Nanobody variants against a Sphingomonas L,D-TPase domain protein

The target is an L,D-TPase catalytic domain-containing protein from Sphingomonas, possibly a single domain of it: MAFGDFAWDETGVPAGPIWMRVDLSRQILSVFRGEDEIGTSVILYGQDATPTPTGNFPIRGLETNHRSRNYDAMMPYTLWLTADGVAIHGSNVQQGLATHGCIGVPLAFAQKLFAVAKRGDVVSVVP

The starting binder is a nanobody: QVQLQESGGGLVQPGGSLRLSCAASGFTGDWLFLSWVRQAPGEGREWVSTIFPDVGVIYYADSVEGRFTIARDNVKNTLYLLMDSLKSDDTAVYYCARIPNAPGRRPVKYWGQGTQVTVSS

Modelled complex:
Amino acid sequence: MAFGDFAWDETGVPAGPIWMRVDLSRQILSVFRGEDEIGTSVILYGQDATPTPTGNFPIRGLETNHRSRNYDAMMPYTLWLTADGVAIHGSNVQQGLATHGCIGVPLAFAQKLFAVAKRGDVVSVVP
Amino acid sequence: QVQLQESGGGLVQPGGSLRLSCAASGFTGDWLFLSWVRQAPGEGREWVSTIFPDVGVIYYADSVEGRFTIARDNVKNTLYLLMDSLKSDDTAVYYCARIPNAPGRRPVKYWGQGTQVTVSS
């Protein structure tokens, strides 16, 4: 799967809550509904001085369009993971880019994810 | 070697109750998530319930919410599904699925062999 690419297929999957796995070493986010994978995307994440944290994070909040004051950047379709500002959001996912700790996904993927995600859905971030 | 063993299935009348258990052996660490999944004859798998024990989040499928309760006993390394108000539509083989909480290692999903629940008059 090339950078910026994603797949989304809910065909035959019963409705229900989602959860996510973020694999930082493979740079892949997977979306599950029950036991079925319904979405997959290449991601950007933070390294070095602003690493993306690992662990299990219930989504704290959703924001259609957020402006990050710290980095003067727009964060469309933001899903908040931590109280100190780590989120999943839409971004320009290209090879060689990194974030300041957030998890960046292609804009079209972020929109699809935002449409099904809700507060409390668990994001499991693994190294 | 991690092994999961379900038990507690059986034949029950509509409106009855059952408690399913899923004991794990060969692993004493923490679990990332624990789930119940069921499969009726001639049908695909249907997710039933999940618990993420680290964060205390619990989900139920709409078809069972209000009737089923997922629970666990960490000391016994056992997952439960308490099923009340059983209907014929609940007839299925019930499987437990678990993923260890092993940071820094690729998660591996483990499945049990299943326990049959039959609801008929």

The site is mostly beta strand. It offers nonpolar surface at Trp19, Pro58, Val122 and the loop residue Pro17, along with charged groups that include Arg21, Asp23, Glu35 and Glu37. Numbering runs sequentially along each chain and follows no antibody scheme. All structures and binding effects here are computed predictions, not experimental measurements.

The first candidate puts aspartate in place of Arg106 in the binder's CDR3. The starting design has no reliable pose, so the arginine's partners are unknown. Predicted binding is weaker, and the start remains the incumbent, the best design so far. The variant is no easier to place, leaving the cost of this charge reversal structurally unexplained.

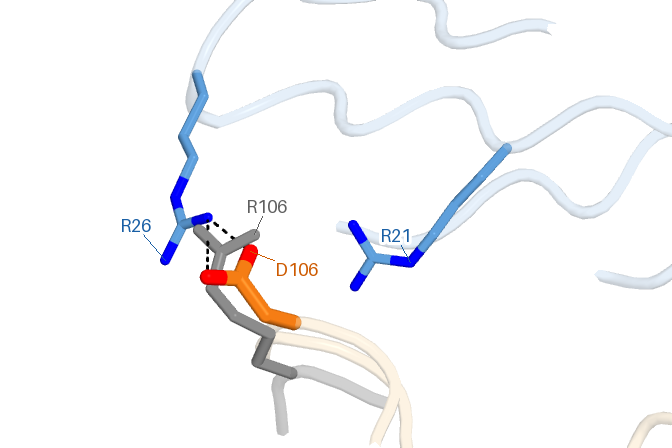
Aspartate in place of Arg106 near target Arg21 and Arg26, with the old binder laid onto the new pose, the old side chain gray, the new one orange and target residues blue. In every panel, a dashed line is a polar contact in that particular model; some don't hold up in repeat predictions, and the text doesn't count them.

Next come histidine in place of Asn101 and glutamate in place of Arg106, both CDR3 positions without assignable contacts. The pair is predicted to be harmful, and the pose stays uncertain. Acid at 106 has now featured in two losses, although the histidine could also contribute here.

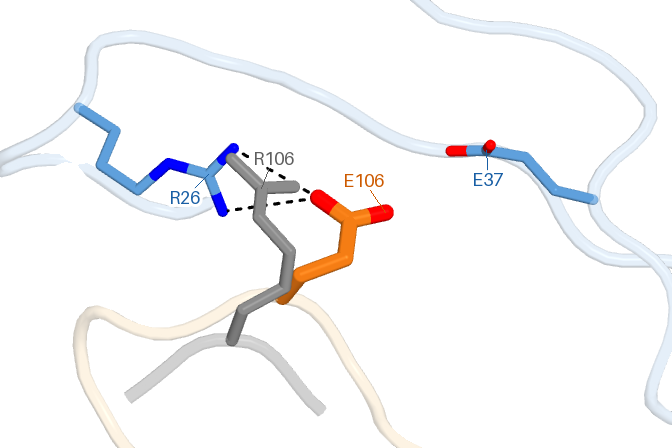
Glutamate in place of Arg106 near target Arg26 and Glu37, with the old binder laid onto the new pose.

In CDR1, a candidate tries tyrosine in place of Ser35, whose contacts are likewise unknown. Predicted binding is about the same, so the incumbent stays. No dependable pose emerges to show what the larger side chain does.

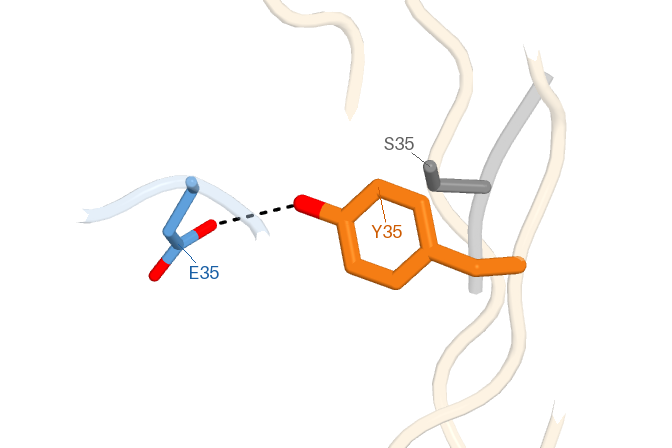
Tyrosine in place of Ser35, with target Glu35.

Another candidate combines leucine in place of Phe33, in CDR1, with glutamine in place of Arg106. Neither old residue has a defined partner. Predicted binding is stronger, and this becomes the incumbent. The binder now has a credible pose, with Leu33 against target Trp19 and Gln106 making no consistent contact. That suggests leucine fits the tryptophan's surroundings better, but this comparison cannot separate the two substitutions.

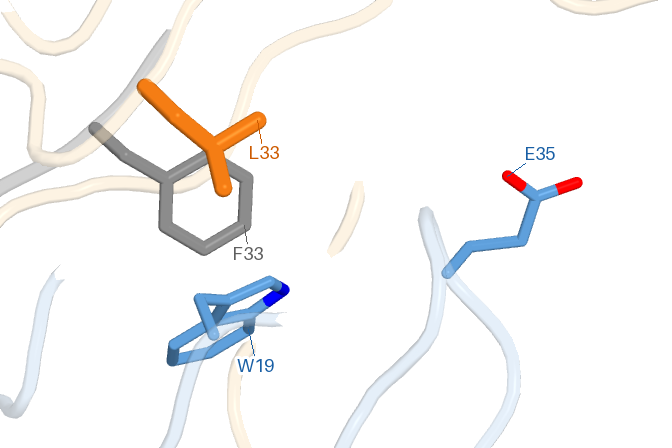
Leucine in place of Phe33, with target Trp19 and Glu35.

The binder's Tyr59, in CDR2, rests on target Pro17 and hydrogen bonds to Asp121 and the backbone of Gly120 and Asp121. With aspartate in place of Tyr59, predicted binding is weaker and the pose becomes uncertain. Aspartate probably lacks the reach and surface of the ring, and it would bring negative charge toward an acidic target residue.

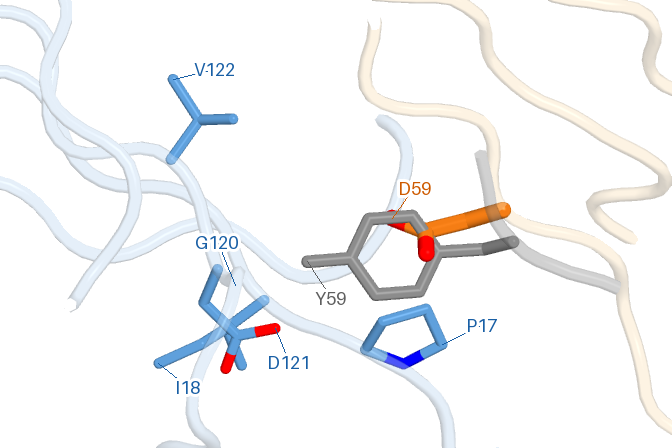
Aspartate in place of Tyr59, with target Pro17, Ile18, Gly120, Asp121 and Val122.

Phenylalanine in place of Val57 enlarges a CDR2 side chain that sits against target Pro58 and Val122. The substitution is predicted to be very harmful. The binder can no longer be placed reliably, perhaps because this nonpolar patch has room for a valine but not a ring.

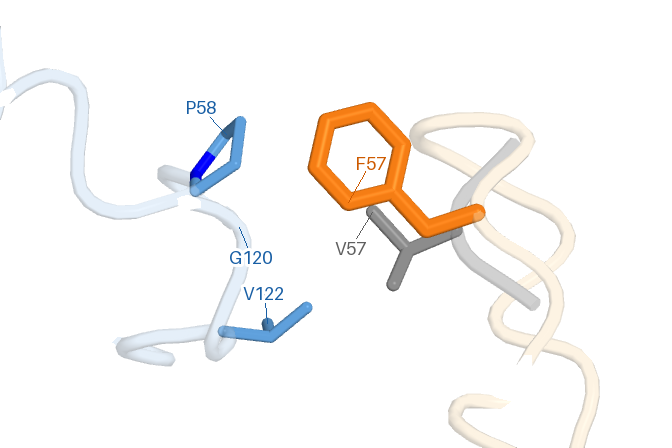
Phenylalanine in place of Val57, with target Pro58, Gly120 and Val122.

Also in CDR2, serine in place of Asp54 changes a hydrogen-bond partner of target Asn56. This is predicted to be harmless, but offers no clear gain and is not carried forward. Serine keeps the bond, suggesting that the charge is dispensable. Elsewhere, binder Arg105 picks up contact with target Ile28 and a salt bridge to Glu37.

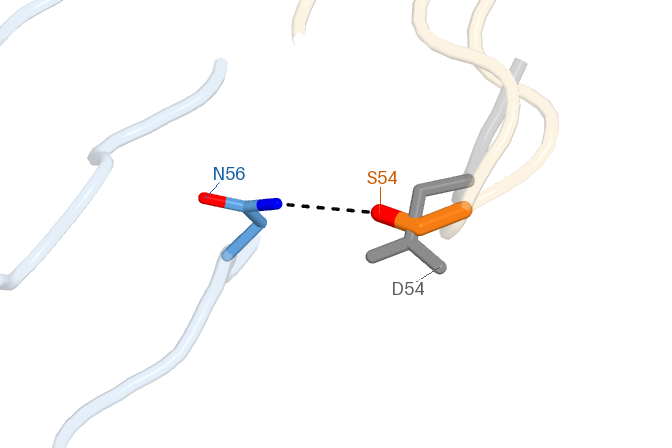
Serine in place of Asp54, with target Asn56.

The next candidate has leucine in place of Ala102, a CDR3 residue that only grazes target Arg21. Predicted binding is stronger, and Leu102 joins Leu33 and Gln106 in the incumbent. The leucine itself merely brushes target Arg21 and Val126, while binder Arg105 gains a backbone hydrogen bond to target Asp23 and contact with Ile28. The benefit may be indirect, through the way the loop sits.

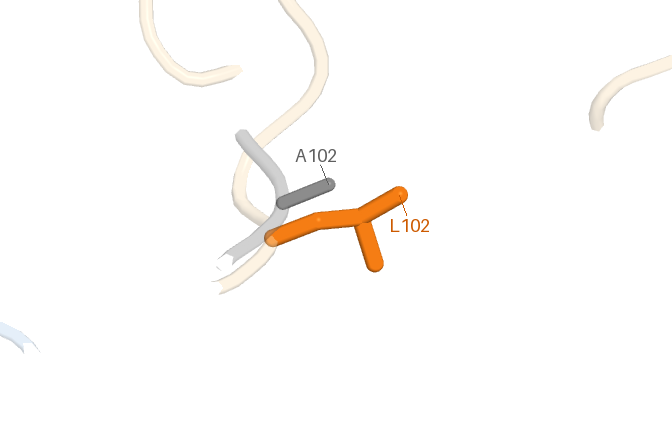
Leucine in place of Ala102, with no target residue close enough to draw.

Alanine in place of Val55 trims a CDR2 side chain lying against target Asn56 and Pro58. Predicted binding is much weaker, and no trustworthy pose remains. The valine's methyl groups probably supply packing that alanine is too short to make.

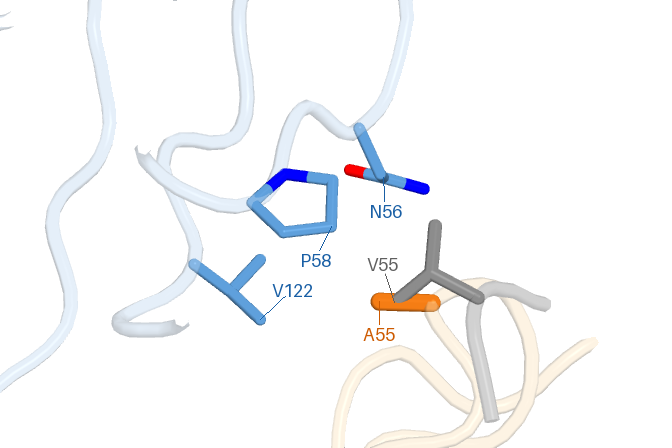
Alanine in place of Val55, with target Asn56, Pro58 and Val122.

In the incumbent, Arg105 of CDR3 lies along target Asp23, Arg26 and Ile28, makes a backbone hydrogen bond to Asp23 and forms a salt bridge with Glu37. Lysine in place of Arg105 is predicted to be very harmful, and leaves the pose unresolved. Positive charge alone seems insufficient, so the broad, flat guanidinium group or its reach may be what matters.

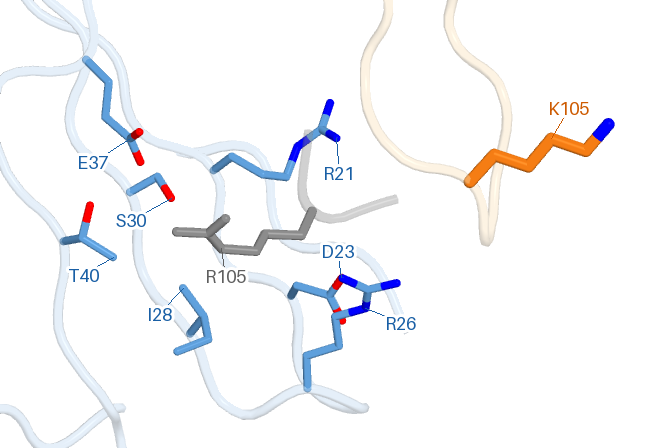
Lysine in place of Arg105, laid onto the earlier design's pose, among target residues including Asp23, Arg26, Ile28 and Glu37.

A further candidate pairs serine in place of Asp54 with threonine in place of Lys109. The aspartate bonds to target Asn56, while the CDR3 lysine leans on target Glu35 and hydrogen bonds to its backbone. Predicted binding is weaker. Ser54 keeps its bond, whereas Thr109 still touches Glu35 but loses the hydrogen bond. Other contacts shift too: binder Pro103 and Arg105 take over from Gly104 in backbone bonding to target Arg21, Arg105 loses its bond to target Asp23, and binder Leu32 leaves target Ser124. Since the serine alone is neutral in the previous incumbent, the shorter threonine is the likelier cause.

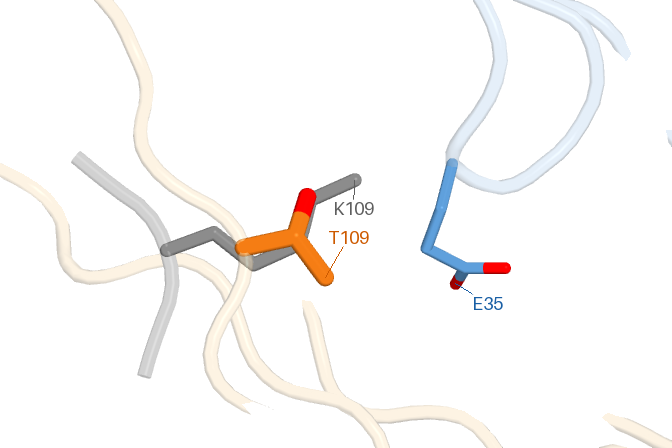
Threonine in place of Lys109, with target Glu35.

Valine in place of Arg105 returns to the residue spanning target Asp23, Arg26, Ile28 and Glu37. Here predicted binding is far weaker. Valine retains the backbone bond to Asp23 and the packing against Asp23 and Arg26, but loses Ile28 and the salt bridge. Taken with the lysine result, this suggests that the position needs arginine's length, shape and charge together.

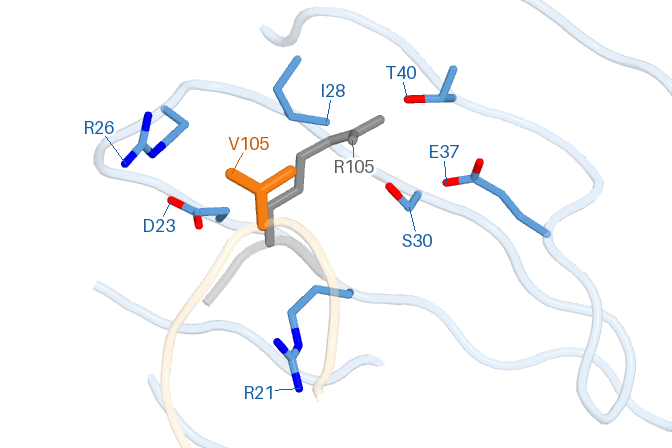
Valine in place of Arg105, among target residues including Asp23, Arg26, Ile28 and Glu37.

Its neighbour in CDR3, Gly104, makes a backbone hydrogen bond to target Arg21. Aspartate in place of Gly104 is predicted to be very harmful, with no settled pose. Although an acid could in principle pair with that arginine, the loop may lack room for a side chain or need a backbone shape that favors glycine.

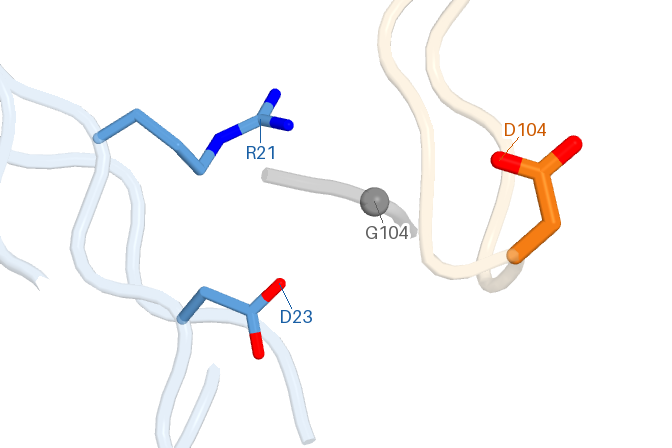
Aspartate in place of Gly104, laid onto the earlier design's pose, with target Arg21 and Asp23.

Tryptophan in place of Leu33 alters the CDR1 contact with target Trp19. Predicted binding is much weaker, and the binder's placement becomes doubtful. The designs with phenylalanine here also lack a reliable pose, so the space probably suits leucine better than a bulky aromatic.

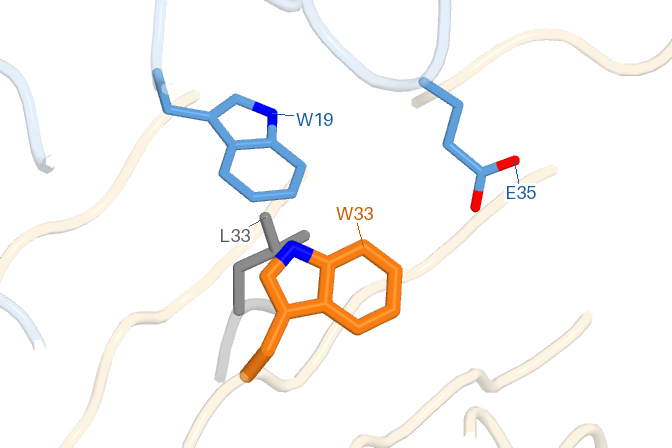
Tryptophan in place of Leu33, with target Trp19 and Glu35.

Arginine in place of Gln106 restores the starting residue where the glutamine only skims target Glu37. The substitution is predicted to be helpful and is kept. Arg106 forms a salt bridge with Glu37, and binder Thr50 gains contact with target Pro17. Charge pairing is the likely reason, and it fits the losses in candidates with an acid at 106. It also suggests that the earlier paired gain comes from Leu33, in spite of the glutamine.

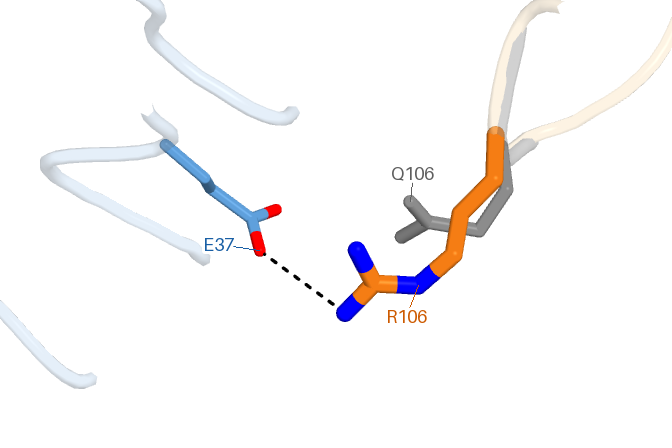
Arginine in place of Gln106, with target Glu37.

This candidate is the best overall, with far stronger predicted binding than the start, from which it differs only by leucines in place of Phe33 and Ala102: QVQLQESGGGLVQPGGSLRLSCAASGFTGDWLLLSWVRQAPGEGREWVSTIFPDVGVIYYADSVEGRFTIARDNVKNTLYLLMDSLKSDDTAVYYCARIPNLPGRRPVKYWGQGTQVTVSS

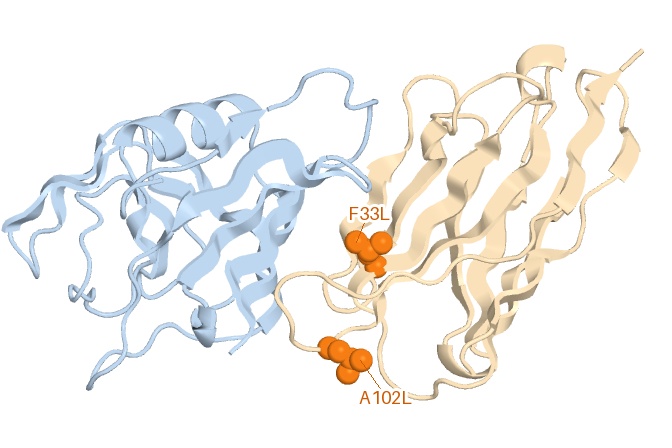
The whole final complex, with the target pale blue, the binder pale orange and the changed side chains, Leu33 and Leu102, as orange spheres.

The predictions favor a binder that surrounds target Trp19 with nonpolar side chains, here Leu32, Leu33, Phe52, Ile99 and Pro107, with leucine preferred to an aromatic at 33. In CDR2 they favor valines at 55 and 57 against target Pro58, tyrosine at 59 reaching target Pro17 and Asp121, and a small hydrogen-bonding residue at 54. In CDR3 they favor leucine at 102, glycine at 104 and specifically arginine at 105, with Arg106 and Lys109 pairing with target Glu37 and Glu35, respectively. The changes to avoid are acids at 59, 104 and 106, large rings at 33 and 57, and shorter side chains at 55, 105 and probably 109.